# Side-chain swaps in an antibody Fv modelled against a bacterial cold-shock protein

A lone tryptophan marks the site on this bacterial cold-shock protein, lying beside exposed aromatic rings on the β-sheet and a short polar loop. The structures and binding effects described here all came from computation, and none was measured.

Target sequence: MSKGTVKWFNNQKGYGFICDEEGNDLFVHYSGIVSEMEYKTLKEGAEVEYEVSEGDKGPQAVNVKAV

Starting Fv: VH: QVQLKESGPGLVAPSQSLSITCTVSGFSLTDAYIHWVRQPPGKGLEWLGIIDIEGGKKYDSALMSRLSISKDNSKSQVFLKMNSLQSTDTAMYYCASEQAEGGKVHVYWGQGTLVTVSA VL: DVLMTQTPLSLPVSLGDQASISCRSSQILQDSNGNIYLEWYLQKPGQSPKLLIYKVSTRASGVPDRFSGSGSGTDFTLKISGVEAEDLGVYYCFQMIQGSGTFGGGTQLEIK

Predicted complex (target, then binder):
């Protein structure tokens, strides 16, 4: 739905940021990554599609998948 | 404003258990990672463990058999339990919140609570 | 476990000098994405620690640009250009490459 690029993702803690098309940083937690395979992680610089969900401290990316 | 406050027993006898409560305000525990760190008097920092936004936990490998971290999101409280205390567990105990916002990482610390293990 | 060795243990400097603090790890601190998650903390006397630098070289909010971090592999450095009196305290490096954290032993910055 929305598109962005992975800014960075900490594999050990399971969170990171996606840079949206406007240059804003959007939080992503591993639980919001769509992967039926072994690893819920994102590679820095990867292109992703995602949905925005409203959290307590603002929007975050959910249903994140690599494109 | 983000605040964390540790509350512990002060003085504890050897072989007993330690329970410390970290009460937070100004943020939700569903949006933060909470670390536990201790500092023996006059010594360096020692990391004890972490609880993530969904309740996943990791512990220092040397202490993991004696440690338990849990939280109650609705009460804004995080709990540290340590069993089988010895004098070497005397330390200032801190909780620290790791929060990610706006592409940046923030770490907020409590003031600490001193726990003394003495007969 | 990952051991973190800091040198020196004590670092006396004059105001305005450059200070350099070394941190070495017992293993490479790079994750599978190539990122290195090495942090620096300052604990001023009588205070809780404060984050200075994360991801090796990214300054935390409010940290002056006289603080800079660098390094790769197992060798990391914190530099303070133009040391000020408010920089007094103990500096710690910290790592979490395998999900469990380790602090270095600390470096006491002493201002003459």
């Amino acid at each position: 739905m929305s598109k962005g690029t992975v800014k960075w993702f900490n594999n050990q803690k399971g969170y990171g940021f996606i840079c949206d098309e406007e240059g804003n940083d959007l939080f992503v937690h591993y639980s919001g990554i769509v992967s039926e395979m072994e690893y819920k992680t994102l590679k820095e610089g990867a292109e992703v599609e995602y949905e925005v969900s409203e959290g307590d401290k603002g929007p975050q990316a959910v249903n994140v998948k690599a494109v | 404003q983000v605040q964390l406050k540790e509350s512990g027993p002060g003085l504890v006898a050897p072989s007993q258990s330690l329970s410390i409560t970290c009460t937070v305000s100004g943020f939700s525990l569903t949006d933060a990672y909470i670390h536990w760190v201790r500092q023996p008097p006059g010594k360096g920092l020692e990391w004890l463990g972490i609880i993530d936004i969904e309740g996943g936990k990791k512990y220092d490998s040397a202490l993991m058999s004696r440690l338990s971290i849990s939280k109650d999101n609705s009460k804004s409280q995080v709990f540290l339990k340590m069993n089988s205390l010895q004098s070497t567990d005397t330390a200032m105990y801190y909780c620290a919140s790791e929060q990610a916002e706006g592409g940046k990482v923030h770490v907020y610390w409590g003031q600490g609570t001193l726990v003394t293990v003495s007969a | 476990d990952v051991l973190m060795t800091q040198t020196p243990l004590s670092l006396p400097v004059s105001l305005g000098d450059q200070a350099s603090i070394s941190c070495r790890s017992s293993q490479i601190l790079q994750d599978s994405n190539g990122n290195i998650y090495l942090e620096w903390y300052l604990q001023k006397p009588g205070q809780s620690p404060k984050l200075l630098i994360y991801k090796v070289s990214t300054r935390a909010s409010g940290v002056p640009d006289r603080f800079s971090g660098s390094g790769s592999g197992t060798d990391f450095t914190l530099k303070i250009s133009g040391v000020e009196a408010e920089d007094l305290g103990v500096y710690y490096c910290f790592q979490m490459i395998q999900g469990s954290g380790t602090f270095g032993g600390g470096t006491q910055l002493e201002i003459k």

Numbering is sequential along each chain, and antibody residues carry the prefix VH or VL. Each mutant was made from, and compared with, the best design up to that point, called the parent.

## VH Y33→N + VH G103→Y + VL K55→Y

Predicted binding was reduced, and the mutant could not be placed reliably on the target. In the parent, VH Y33 in CDR-H1 lay against target K13 and Y15 and hydrogen-bonded to H29 and the K13 backbone. VH G103 grazed the sheet, and VL K55 rested on target W8. Losing one ring or crowding in the new ones could each have been responsible.

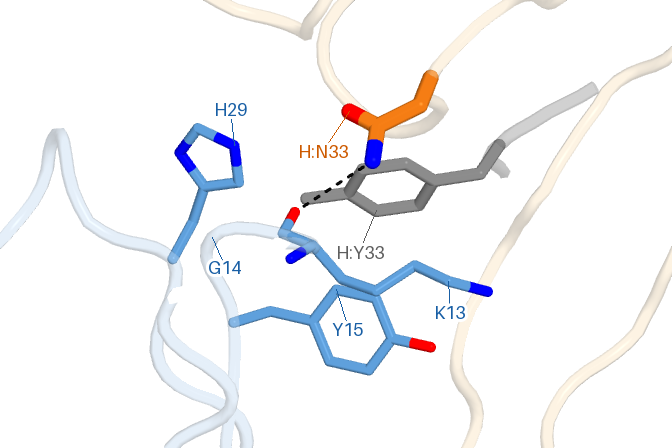
VH Y33→N near target K13, Y15 and H29, with the old side chain in gray, the new one in orange and target residues in blue. In every panel, a dashed line is a polar contact in that particular model; the text goes by what most predictions agree on, which may be fewer bonds.

## VL S32→Q + VL Y37→K

These CDR-L1 swaps were expected to hurt, and left the binding geometry uncertain. VL S32 had only brushed target N11, whereas VL Y37 had packed on N10 and hydrogen-bonded to the F9 backbone. A flexible, charged lysine may have suited this neutral patch poorly, though its effect was not isolated.

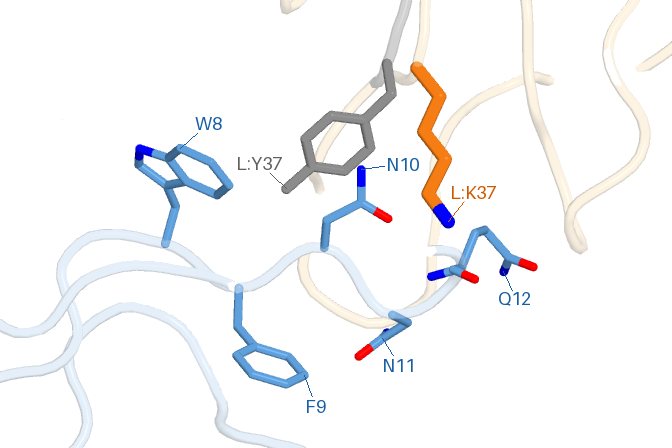
VL Y37→K, overlaid on the parent's pose, beside target W8, F9, N10, N11 and Q12.

## VH G103→P + VL M96→F

This mutant was expected to be a weaker binder, with no dependable model of its complex. VH G103 in CDR-H3 had skimmed target K7, W8, F17 and D25, and VL M96 in CDR-L3 had leaned on K13. Proline restricts the backbone and phenylalanine is less pliable than methionine, so either might have spoiled the fit.

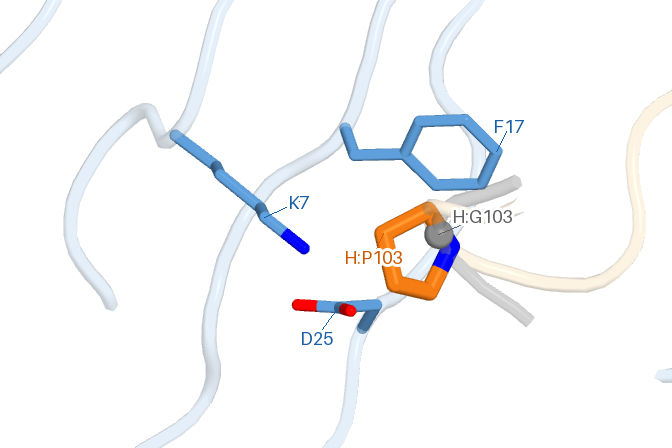
VH G103→P, overlaid on the parent's pose, near target K7, F17 and D25.

## VH E98→R + VH V105→Y

The pair was expected to reduce affinity, and no convincing pose emerged. VH E98 in CDR-H3 had packed against target K13 and Y15, forming a salt bridge with the lysine and a hydrogen bond with the tyrosine. Arginine probably turned that attraction into repulsion. The added bulk at VH 105, where valine had met target W8, could also have contributed.

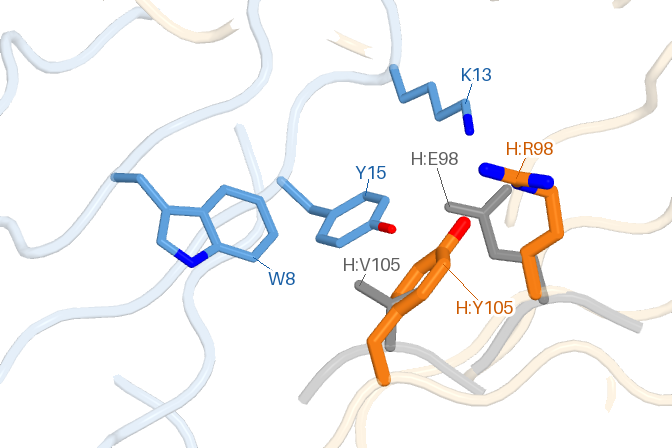
VH E98→R + VH V105→Y, overlaid on the parent's pose, with target W8, K13 and Y15.

## VL N33→K + VL Y37→L

Predicted binding fell, and the mutant's position on the target was unclear. VL N33 had hydrogen-bonded to target N11 and the L42 backbone while lying against K43. Lysine cannot both donate and accept hydrogen bonds as an amide does, and it may have been repelled by target K43. Leucine also removed the VL Y37 hydroxyl, so the cause remained open.

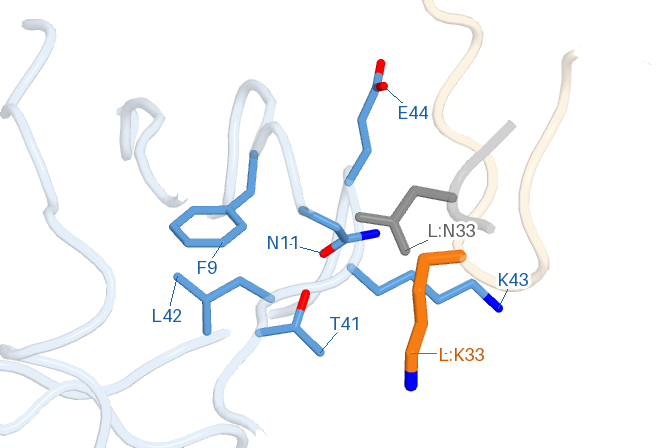
VL N33→K among target F9, N11, T41, L42, K43 and E44.

## VH G102→I + VL K55→Q

A weaker binder was expected here, and the complex could not be modelled with confidence. VH G102 had made only glancing contact with target F17 and D25, and branched isoleucine may have strained the CDR-H3 turn. In CDR-L2, glutamine removed the positive charge of VL K55, which could have interacted favorably with the ring of target W8.

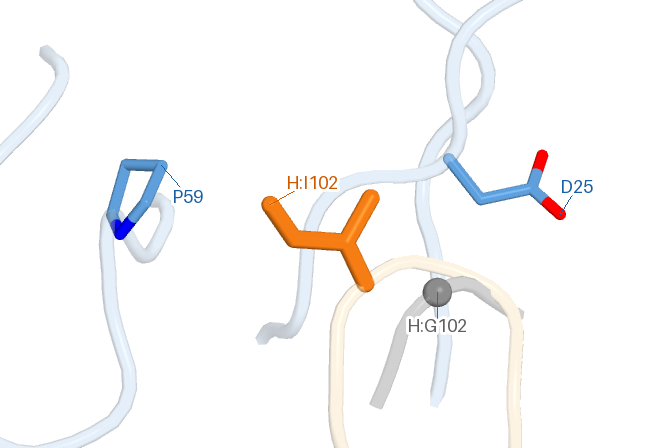
VH G102→I near target D25 and P59.

## VL S32→A + VL I97→D

Predicted binding was essentially unchanged, and the parent was retained. Alanine at VL 32 grazed target N11 just as serine had. VL I97 had bonded to target Q12 through its backbone, and aspartate also hydrogen-bonded to Q12, while VL N33 lost its bond to N11. Neither original side chain appeared essential.

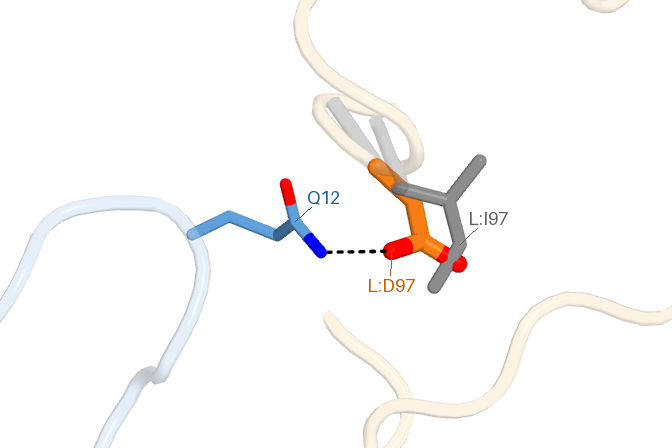
VL I97→D beside target Q12.

## VH Y33→F + VH E101→Y

Predicted binding was improved, and this mutant became the parent. VH F33 still packed on target K13 and Y15 but gave up the tyrosine's hydrogen bonds, suggesting that the ring mattered more than the hydroxyl. VH E101 had scarcely reached target F17, whereas tyrosine settled against K57, where a ring can cover the lysine's hydrocarbon stem. The salt bridge from VL E39 to target K13 was lost. The gain could not be assigned to either swap alone.

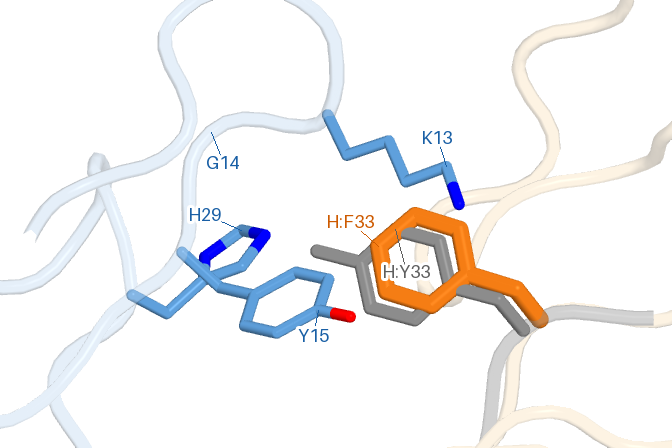
VH Y33→F with target K13, G14, Y15 and H29.

## VH Y101→D + VL K55→M

These swaps were expected to reduce affinity and were not kept. Aspartate at VH 101 lost the packing on target K57 and only brushed F17, much like the original glutamate. VL M55 still lay on target W8, now without a charge. Elsewhere, VH F33 traded target K13 for H29, VH I53 reached F27, and VH Q99 hydrogen-bonded to K57. Those new contacts apparently did not make up for the lost ring or charge.

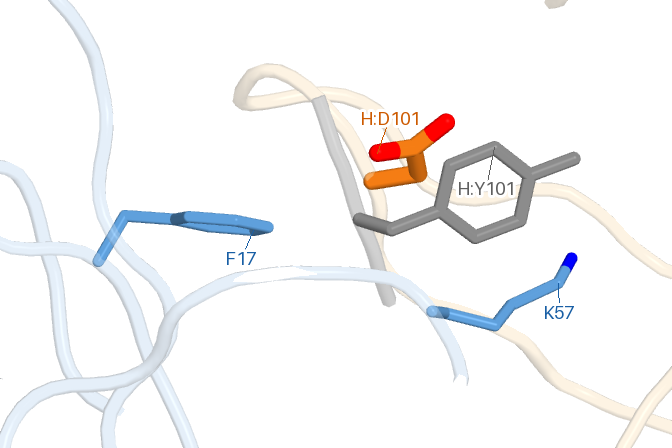
VH Y101→D with target F17 and K57.

## VH G103→F + VL I97→L

Predicted binding was sharply reduced, with no trustworthy pose. VH G103 had sat lightly against target K7, F17 and D25. VL I97 had reached target Q12 through its backbone, which leucine could in principle also do. Suspicion therefore fell on VH 103, where phenylalanine, like tyrosine and proline before it, may have lacked room or distorted the turn.

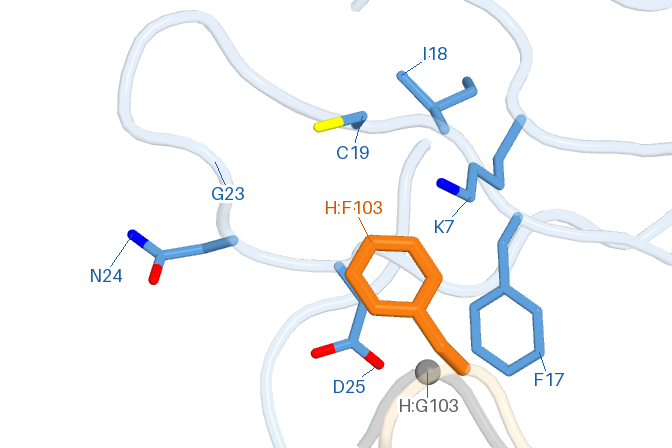
VH G103→F near target K7, F17, C19 and D25.

## VH E98→I + VL Q98→R

This mutant was expected to be a much weaker binder, and its placement was unresolved. Isoleucine could supply neither the salt bridge to target K13 nor the hydrogen bond to Y15 that VH E98 had made. VL Q98 had only marginal contact with target Q12, so the missing carboxylate seemed the likelier cause.

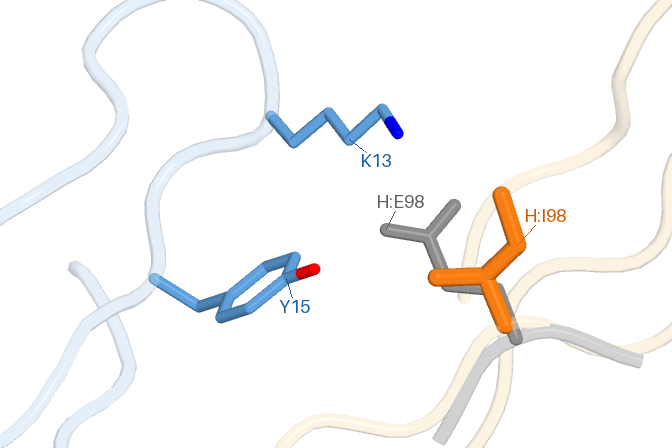
VH E98→I, overlaid on the parent's pose, with target K13 and Y15.

## VH D31→S + VL D31→Q

Together these were expected to enhance affinity, and both were carried forward. VH D31 had sat near the like-charged target D56, and serine replaced that probable repulsion with a hydrogen bond. VL D31 had bonded to target N11, while the longer glutamine bonded to N10 and the N11 backbone and packed on N11 and Q12.

VL N33 also gained a bond to the target F9 backbone, and VL Y37 added packing on W8 and F9. VH F33 lost contact with target K13, and VL I97 lost its bond to Q12. Neutral polar groups seemed to suit both positions, although neither was tested alone.

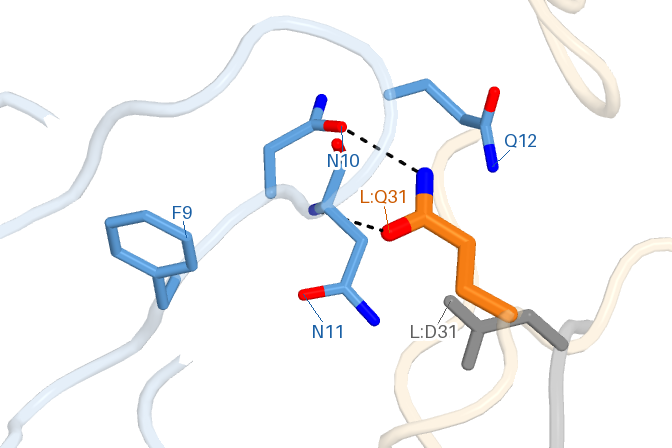
VL D31→Q beside target F9, N10, N11 and Q12.

## VH Y101→E + VL G99→L

The swaps were expected to hurt considerably, and gave no reliable complex. Restoring glutamate removed the VH Y101 ring from target K57. VL G99 had hydrogen-bonded to target Q12 through its backbone, and leucine may have crowded that approach. Earlier designs had been modelled in place with VH E101, which cast more suspicion on the leucine.

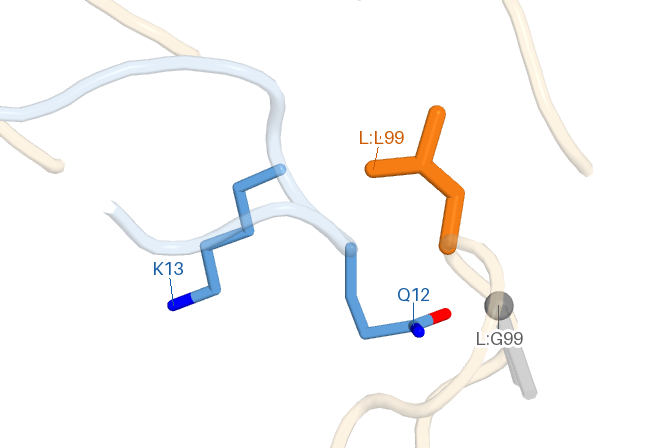
VL G99→L near target Q12 and K13.

## VH E54→L + VL Y37→F

Predicted binding was greatly improved, making this the new parent. In CDR-H2, leucine kept the packing of VH E54 on target H29 but dropped its hydrogen bond to S31. VL F37 kept the packing on target W8, F9 and N10 without the bond to the F9 backbone. Both swaps may have lowered the cost of stripping water from the interface.

VL N35 gained packing on target W8 and a hydrogen bond to E44, and VH K58 bonded to Q12. VL N33 lost packing on target N11, and VL Q98 lost a backbone bond to Q12. These exchanges did not clearly explain so large a gain.

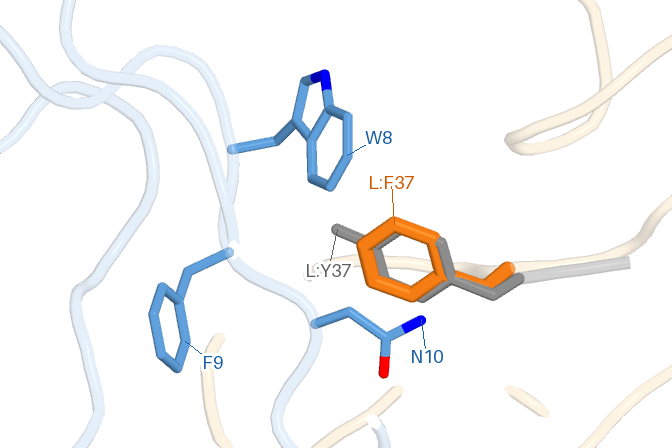
VL Y37→F against target W8, F9 and N10.

## VH A100→P + VL N35→Q + VL F37→S

This combination was expected to help, and all of its swaps were kept. VH P100 packed on target Y15, F17 and F27 as alanine had, perhaps adding nonpolar surface and stiffening CDR-H3. VL Q35 lay against target F9, giving up the asparagine's packing on W8 and its bonds to E44 and the F9 backbone. VL S37 exchanged ring packing for a hydrogen bond to target N10, so an aromatic was not required there.

Around target Q12, VL Q31 gained packing and VL Q98 regained its backbone bond, while VH K58 and VL I97 each lost a bond. No single swap could be credited.

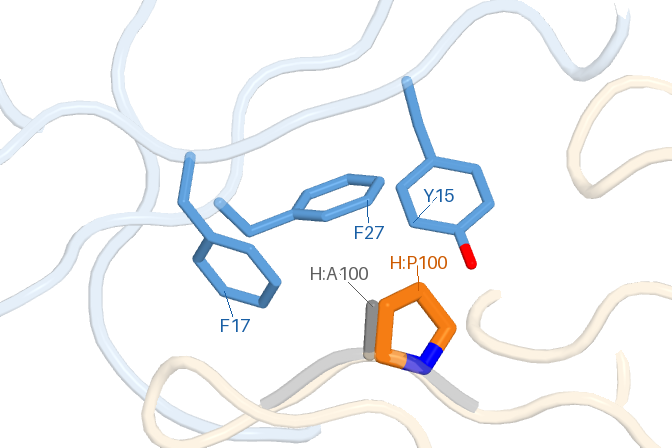
VH A100→P against target Y15, F17 and F27.

## VH E98→K + VL G99→K

A large drop in affinity was predicted, and the pose became uncertain. Lysine at VH 98 put a positive charge where glutamate had paired with target K13 and bonded to Y15. The other lysine added bulk and further positive charge where the VL G99 backbone had met target Q12. Both changes plausibly disrupted the grip on this loop.

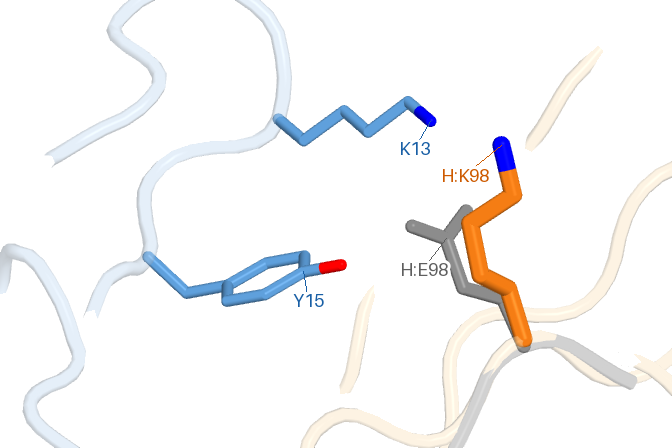
VH E98→K, overlaid on the parent's pose, with target K13 and Y15.

## The resulting design and the target's preferences

The best design carried VH D31→S + Y33→F + E54→L + A100→P + E101→Y and VL D31→Q + N35→Q + Y37→S. It was expected to bind much more strongly than the starting Fv, and its interface was modelled with confidence.

Final Fv: VH: QVQLKESGPGLVAPSQSLSITCTVSGFSLTSAFIHWVRQPPGKGLEWLGIIDILGGKKYDSALMSRLSISKDNSKSQVFLKMNSLQSTDTAMYYCASEQPYGGKVHVYWGQGTLVTVSA VL: DVLMTQTPLSLPVSLGDQASISCRSSQILQQSNGQISLEWYLQKPGQSPKLLIYKVSTRASGVPDRFSGSGSGTDFTLKISGVEAEDLGVYYCFQMIQGSGTFGGGTQLEIK

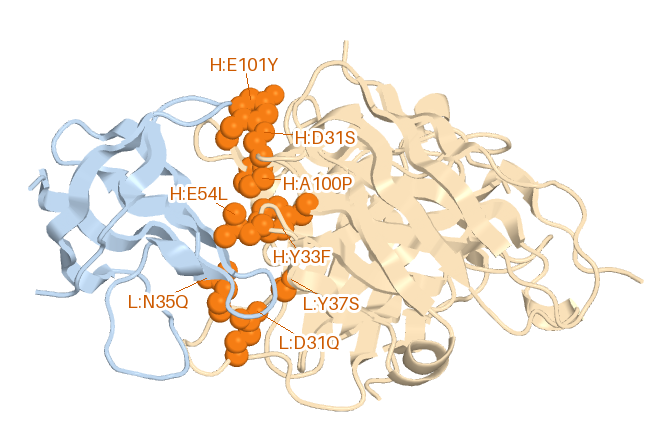
The whole final complex, with the target in pale blue, the Fv in pale orange and side chains that differ from the start as orange spheres.

The predictions favored acidic partners for target K13, supplied in the final model by VH E98 and VL E39. They favored nonpolar cover for target Y15, F17, F27 and H29 from VH F33, I53, L54 and P100, with VH Y101 against K57, and VH V105 and VL K55 against W8. Neutral polar side chains suited the stretch from target F9 to Q12, notably VL Q31, N33 and S37, and serine was preferred to an acid at VH 31 near target D56.

Because swaps always came in groups, the cautions are inferences. The predictions argued against removing or reversing the charge of VH E98, replacing glycine at VH 102, VH 103 or VL 99, exchanging VL K55, putting an acid at VH 101, or introducing lysine at VL 33 or VL 37.